# A minibinder against the helical surface of BetI

The binder covers a helical surface of BetI, an HTH-type transcriptional regulator from Brucella melitensis biotype 2. Arginines are plentiful here, interspersed with nonpolar side chains.

Target sequence: MPKIGMEPLRRRELIDAAIRTIGQRGSLDVTVAQIAHEAGVSPALAHHYFGGKDKLILATMRHLLRELGRDLNAAIKQANTPHERIAAIIAVNFSATQFAQETIAAWLTFYVHAQQSDDIKRLLRIYARRLHSNLVFALEQLTSRARANRIAEGAGAMIDGLYIRHALGADAPDAASAIALVEDYIAIQLSGQPSAEN

Starting minibinder, 63 residues: MRLSDFPESAQRKARRLFRKAGITEAEVYEAGENGDEDVYERLMAASGDPSLLAFITNALLPF

Co-folded model of the target and the binder:
């Protein structure tokens, strides 16, 4: 097995420090220098790897998407029914790692920056479409493709809103309550039929 | 993971999708390692099959 070079290790340290710095400050008012200090890396080296704040934020977002994708793949492997697969998809989004305050604060930073960065907007679209396609895959085994698409859209919106509410303080639902809200929505949608005159 | 790790039917479906999207298998692996969002978006545009897209995303394009 080849050893991972020093460059990938340094990049990962900076990314982890970015998550912590954003989470600890709860603010977009972070700098590459602050993140470099948190990582124990010189600001010059941090600028060498990433160039600037926006690129470091983009790399941080890519890292979070990769971690979510790995967790999702592992959880789906344990699912034997469409209902178990839906539950696994929802639970991964509210796992201790994904629902940690630092991680949620980083996601909020992404939402704010998306209006001024096509790259961040593109990554948010990929996140949304990955969630959508995985939900539709399971849901269409239980209902029509059209209903599966609509349910998946609603579930995605709920997950996004629950992240925002959690970031705003302790009054928001905890992970178990958030999972139950999304699961209850899906269960109700699967048991009902959209009105034809709607 | 590599496409060759999966059943032949899944390999054929994935390769048809790559051709439809104008993407080589090598480009898919590079995008998975480098986080190239453009490859994922082109696959989304070319695919009407959520199951195949979910498979590609989960196995070969980790973000």

Every statement about binding rests on a prediction, with structures and outcomes alike computed rather than measured. Each mutant is made from the incumbent, the best design so far, and compared with it. Edited residues are always the binder's, and every arginine named is the target's.

## Helix 2 and the connecting loops

The first mutant has tryptophan in place of Gly32, whose backbone hydrogen-bonds to Arg66, and threonine in place of Gly48, which grazes Arg145. Predicted affinity is about unchanged, and the starting design remains the incumbent. Trp32 only brushes the target's Asn73, and Thr48 its Arg129, so the added bulk probably buries little surface.

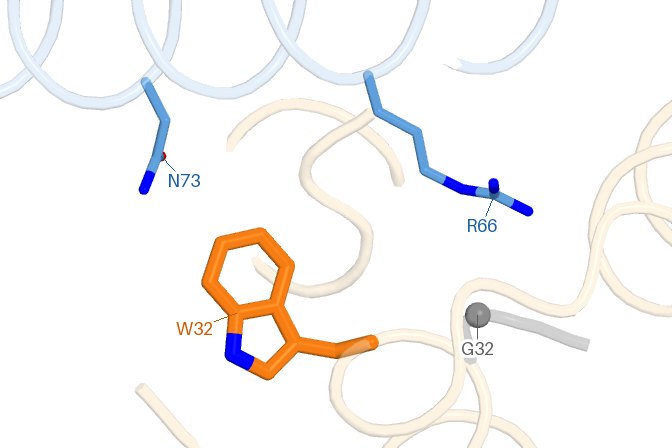
Tryptophan (orange) in place of Gly32 (gray), with the target's Arg66 and Asn73 (blue). Here and below, any dashes link polar atoms that lie close in one sampled model; the text follows the consensus of the predictions, so the two can differ.

Next comes aspartate in place of Pro50, which rests on the target's Val136. The prediction flags an affinity gain, and the mutant becomes the incumbent. Asp50 keeps that contact, meets the target's Ser133 and forms a salt bridge with Arg129. Pairing an acid with this basic surface plausibly explains the gain.

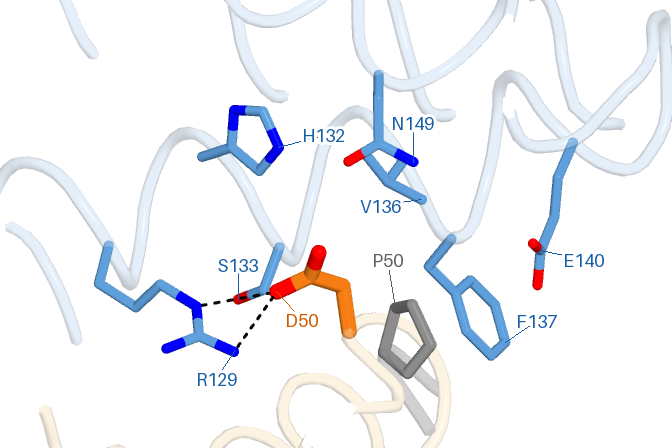
Aspartate in place of Pro50, with target residues including Arg129, Ser133 and Val136.

Serine in place of Thr24 alters a loop residue with no stable target contact. Binding is expected to stay about the same, and the edit is not kept. Ser24 is equally uninvolved, which may be why the substitution matters little.

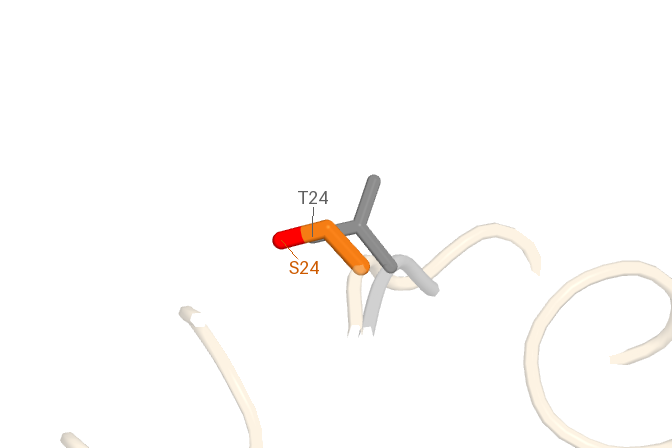
Serine in place of Thr24, with no target residue near enough to draw.

The next mutant pairs tryptophan in place of Asn34, which grazes Arg66, with histidine in place of Leu53, which lies against Arg129. Predicted affinity rises slightly, and both edits enter the incumbent. In a shifted pose, Trp34 nestles among the target's Leu65, Arg66, Leu123, Ile126, Tyr127 and Arg130, while His53 hardly reaches its Ser133. Burying the indole may help, but the edits are not separated here.

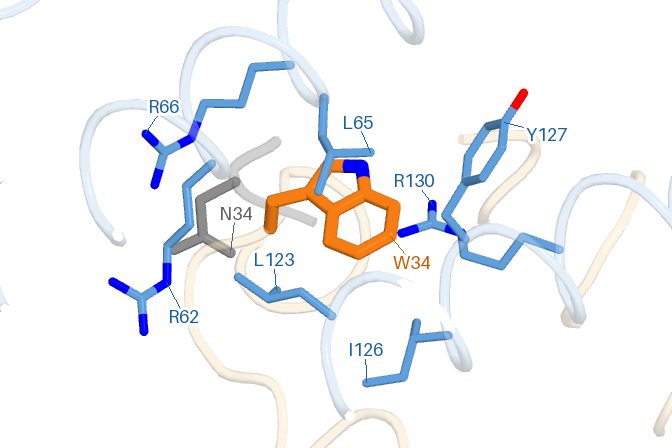
Tryptophan in place of Asn34 near the target's Leu65, Ile126 and Tyr127, with the old binder overlaid on the new pose.

## Helix 3, the following loop and the C-terminus

Tryptophan in place of Tyr40 enlarges a ring that contacts the target's Ile126 and Arg130. The computed result points to an affinity loss, so tyrosine stays. Trp40 has the same partners, but contacts elsewhere rearrange, and the binder's Thr57 loses its hydrogen bond to the target's Ser133. The larger ring may disturb the surrounding fit.

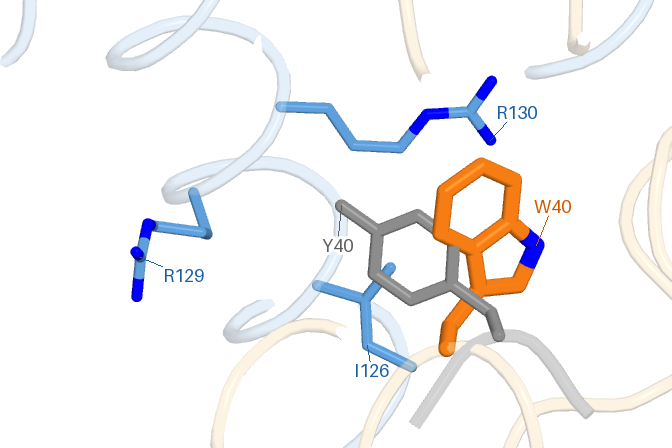
Tryptophan in place of Tyr40, with the target's Ile126, Arg129 and Arg130.

Aspartate in place of Phe63 changes the terminal residue, which sits against the target's Leu72, Tyr127, Arg130 and Leu131. Binding is expected to weaken greatly, and the incumbent stands. The mutant cannot be placed reliably. A small charged group is probably a poor substitute for a ring in this largely nonpolar setting.

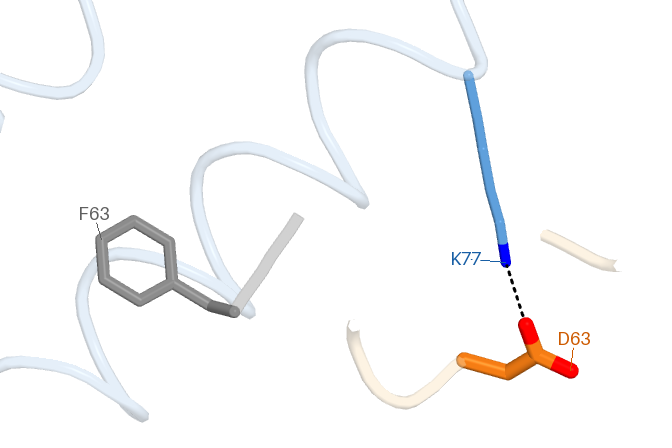
Aspartate in place of Phe63 with the target's Lys77, the old binder overlaid on the new pose.

Three edits follow together: asparagine in place of Trp34, alanine in place of Glu37 and aspartate in place of Glu41. Trp34 fills the patch around the target's Leu123 and Ile126, while Glu37 forms a salt bridge with Arg62, and Glu41 with Arg122. Predicted affinity increases greatly, and all three are carried forward. The pose shifts again: Asn34 has no stable contact, Ala37 lies against Arg122 with a backbone hydrogen bond, and Asp41 keeps the salt bridge. Shorter side chains may let helix 3 seat better, though no single edit can be credited.

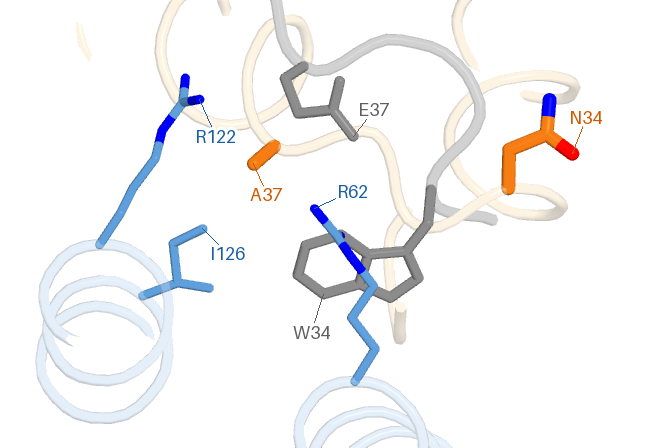
Asparagine in place of Trp34 and alanine in place of Glu37 near the target's Arg62, Arg122 and Ile126, with the old binder overlaid on the new pose.

Tyrosine in place of Asp49 alters a loop residue whose backbone hydrogen-bonds to Arg145. The prediction flags a large affinity loss, and the edit is dropped. No dependable pose emerges, so contacts cannot explain the result, although losing an acid near an arginine may contribute.

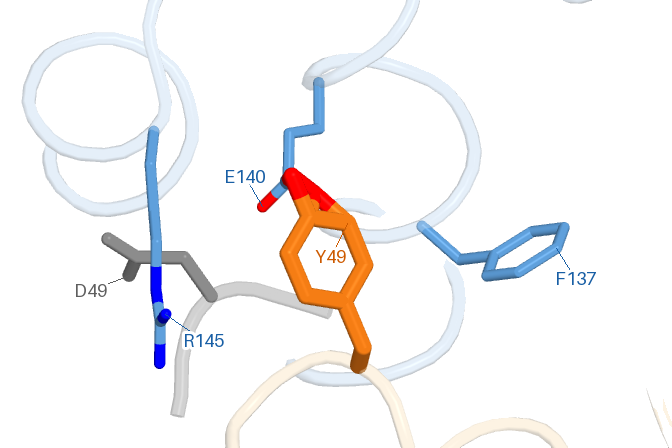
Tyrosine in place of Asp49 near the target's Phe137, Glu140 and Arg145, with the old binder overlaid on the new pose.

Another mutant has glutamate in place of Asp41, tryptophan in place of Asp49 and glutamine in place of Ala59. Asp41 pairs with Arg122, and the backbones of the others bond to the target's Arg145 and Asn73, respectively. Much weaker binding is expected, and nothing is kept. Glu41 adds a salt bridge to Arg125 and Gln59 a hydrogen bond to Asn73, but Trp49 only skims Arg145, and the binder's Ala37 loses its bond to Arg122. The local gains may come at the cost of overall fit.

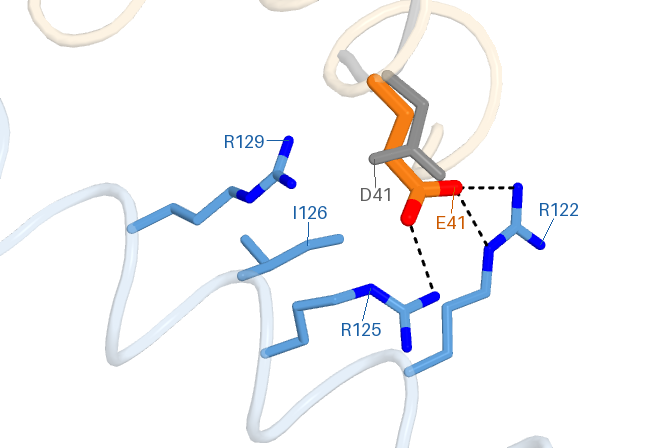
Glutamate in place of Asp41, with the target's Arg122, Arg125, Ile126 and Arg129.

## Helices 3 and 4 and the tail

Phenylalanine in place of Asp38 accompanies isoleucine in place of Phe55. Asp38 forms a salt bridge with Arg122, and Phe55 rests on the target's Ile76, Arg85 and Phe137. Predicted affinity decreases, leaving the incumbent unchanged. Phe38 touches Arg122 without pairing charges, and Ile55 contacts the target's Asn134 and Phe137 but no longer Ile76 or Arg85. Either loss could be responsible.

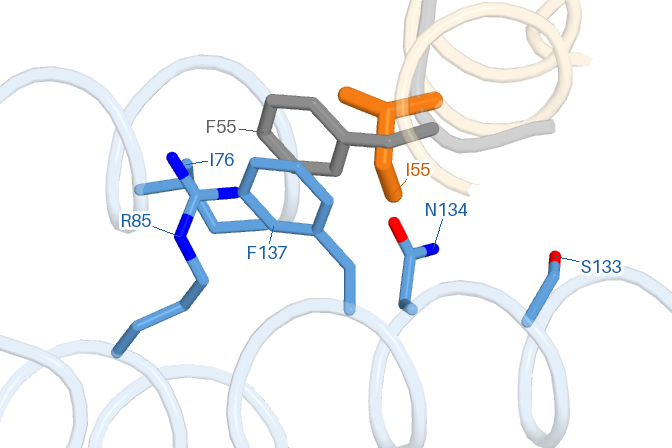
Isoleucine in place of Phe55, with target residues including Ile76, Arg85 and Phe137.

The next mutant has aspartate in place of Ala37, tyrosine in place of Asp49 and serine in place of Pro62. The old backbones bond to Arg122, Arg145 and Arg130, respectively, and Pro62 also covers the target's Gly69. The computed result signals a large affinity loss, and the edits are discarded. The pose is too uncertain to interpret, but Tyr49 has already proved costly alone.

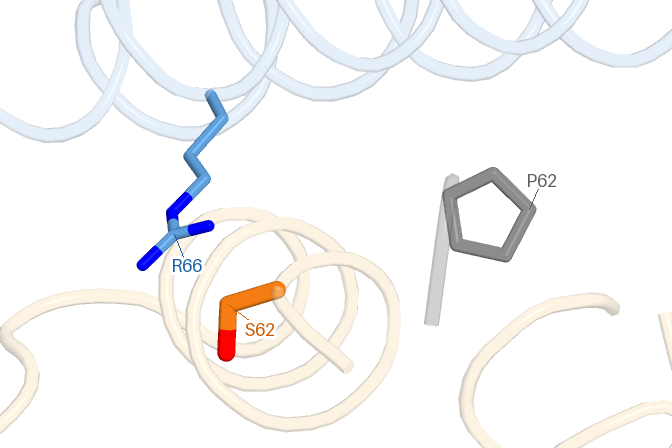
Serine in place of Pro62 with the target's Arg66, the old binder overlaid on the new pose.

Glutamate in place of Asp38 is combined with phenylalanine in place of Met44 and tyrosine in place of Ser51. Asp38 pairs with Arg122, Met44 lies along Arg129, and Ser51 touches the target's Phe137 and hydrogen-bonds to its Glu140. Binding is expected to be far weaker, so the incumbent stands. No reliable pose results. Crowding by the new rings is possible, but the edits cannot be disentangled.

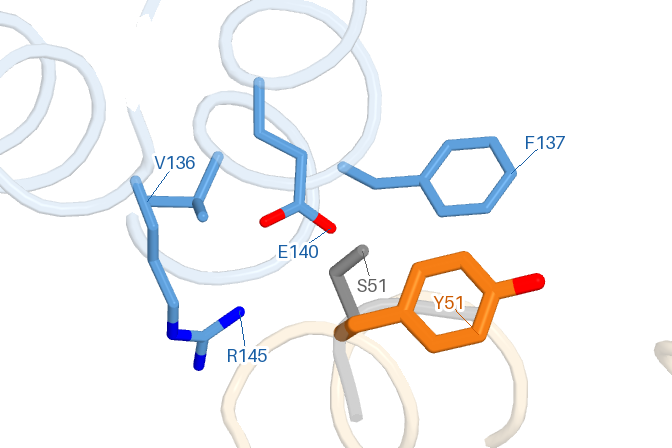
Tyrosine in place of Ser51, with the target's Val136, Phe137, Glu140 and Arg145.

Aspartate in place of Ala37, which sits against Arg122, now appears alone. Predicted affinity falls sharply, and alanine stays. The binder's placement becomes uncertain. Despite the neighbouring arginine, this position may lie too close to the target to accommodate a carboxylate comfortably.

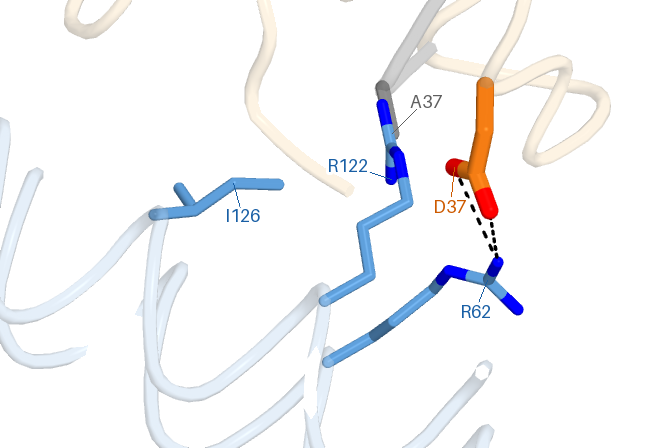
Aspartate in place of Ala37, with the target's Arg62, Arg122 and Ile126.

Valine in place of Phe63 removes a ring that now contacts the target's Leu65, Arg66 and Ile126. The prediction flags a large affinity loss, and phenylalanine is retained. Val63 makes only a backbone hydrogen bond to Arg130. Together with the aspartate mutant, this suggests that the site needs reach as well as nonpolar character.

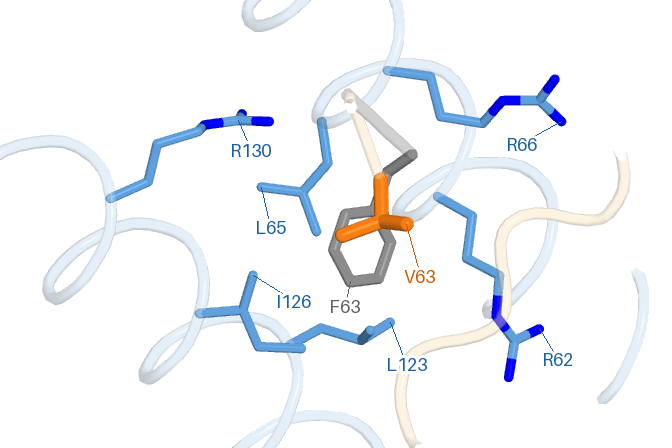
Valine in place of Phe63, with target residues including Leu65, Arg66 and Ile126.

Glutamate in place of Asp38, a partner of Arg122, comes with leucine in place of Phe55, which spans the target's Ile76, Arg85 and Phe137. Much weaker binding is expected, and neither edit is adopted. The complex cannot be modelled with confidence. Both edits preserve chemical class, so length or shape probably matters at one or both positions.

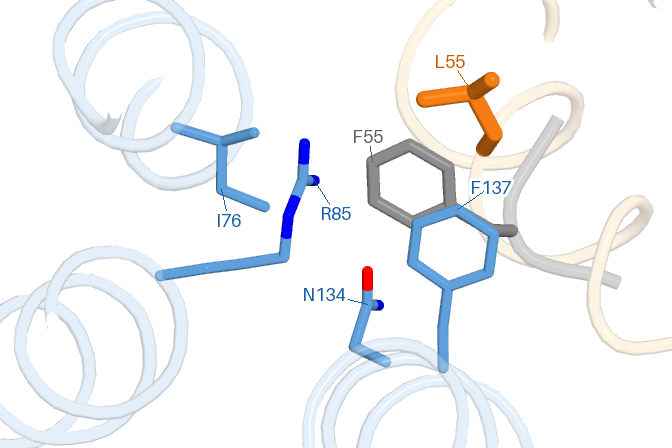
Leucine in place of Phe55, with the target's Ile76, Arg85, Asn134 and Phe137.

## The rim of the interface

Leucine in place of His53 restores the starting residue where histidine has no lasting target contact. Predicted affinity increases slightly, and this mutant becomes the incumbent. Leu53 also stays clear of the target, while the binder's Asp5 gains a salt bridge with the target's Lys77. Any benefit is probably indirect, perhaps through a steadier helix 4.

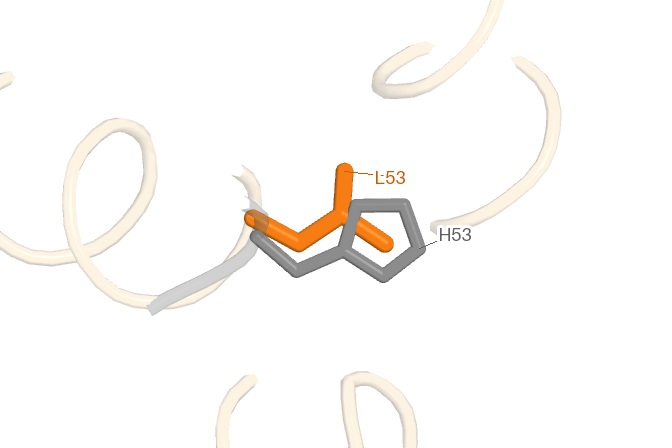
Leucine in place of His53, with no target residue near enough to draw.

Tyrosine in place of Gly35, which grazes Arg62, is paired with glutamine in place of Ala59, whose backbone bonds to the target's Asn73. The computed result points to a large affinity loss, and both are dropped. Tyr35 meets the target's Arg62 and Leu123, and Gln59 engages Asn73 further, but the binder's Met1, Asp5 and Glu33 lose interactions. Both Gln59 mutants lose the contact between Met1 and Asn73, which suggests competition, although that edit is never isolated.

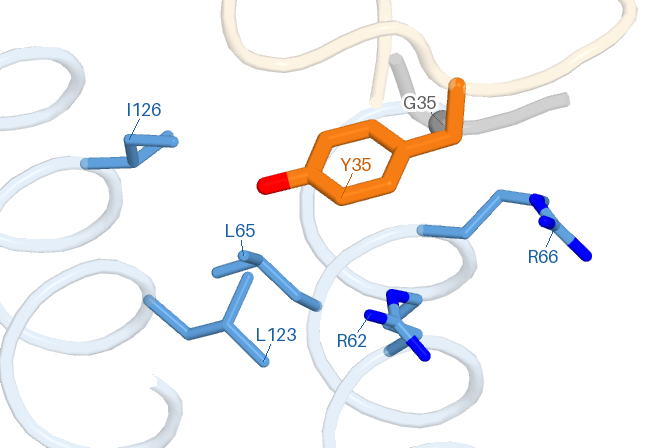
Tyrosine in place of Gly35, with target residues including Arg62 and Leu123.

Tryptophan in place of Asp49 revisits, on its own, the residue whose backbone bonds to Arg145. Binding is expected to weaken slightly, so aspartate stays. Trp49 keeps that bond and lies against the arginine, perhaps partly offsetting the lost charge. The contacts do not explain why tyrosine, in an earlier incumbent, costs so much more.

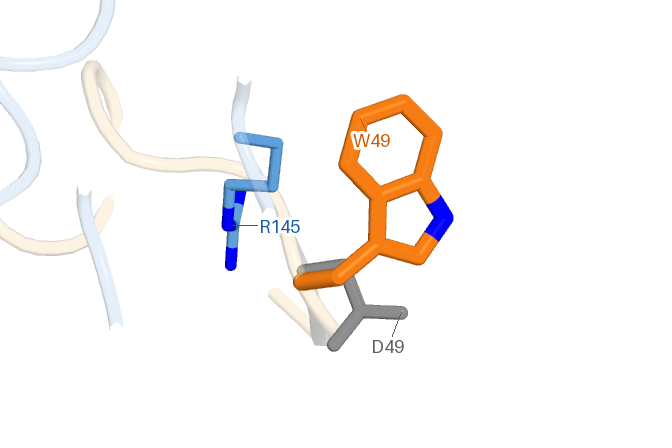
Tryptophan in place of Asp49, with the target's Arg145.

## The whole interface

The best design overall is the mutant that restores Leu53, and it is predicted to bind far better than the start. Its net edits are alanine in place of Glu37, aspartate in place of Glu41 and aspartate in place of Pro50.

Final sequence: MRLSDFPESAQRKARRLFRKAGITEAEVYEAGENGDADVYDRLMAASGDDSLLAFITNALLPF

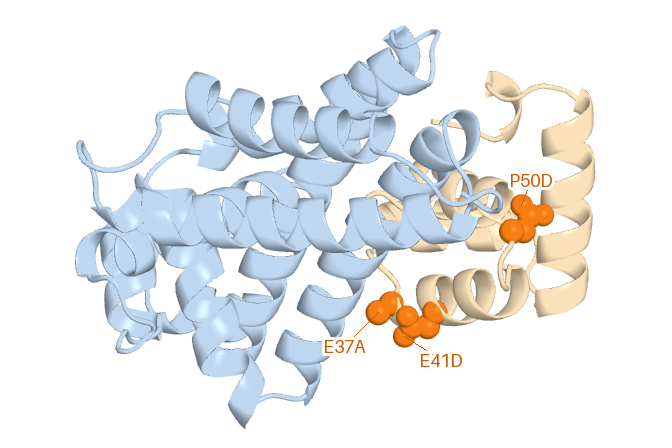
The final complex, with the target pale blue, the binder pale orange and side chains that differ from the start as orange spheres.

The predictions favor a binder with aromatic rings on separate patches: Phe63 against the target's Leu65, Arg66 and Ile126, and Phe55 against its Ile76, Arg85 and Phe137. Single edits support Phe63, whereas Phe55 is tested only in combinations. Between these patches, the binder's Tyr40 covers Ile126, its Met44 lies on Arg129, and its unvaried Asn58 hydrogen-bonds to the target's Ser133 and Asn134.

Around Arg122, the predictions favor short acids at binder positions 38 and 41 beside a small, neutral Ala37. They also favor aspartate at 49 and 50, although Asp50 has no stable contact in the final pose, and mildly prefer leucine at 53. They disfavor an acid at 37, a small residue at 63, tryptophan at 40 and aromatics at 49, especially tyrosine. Larger rim residues that add local contacts while displacing existing ones tend to bring no predicted benefit.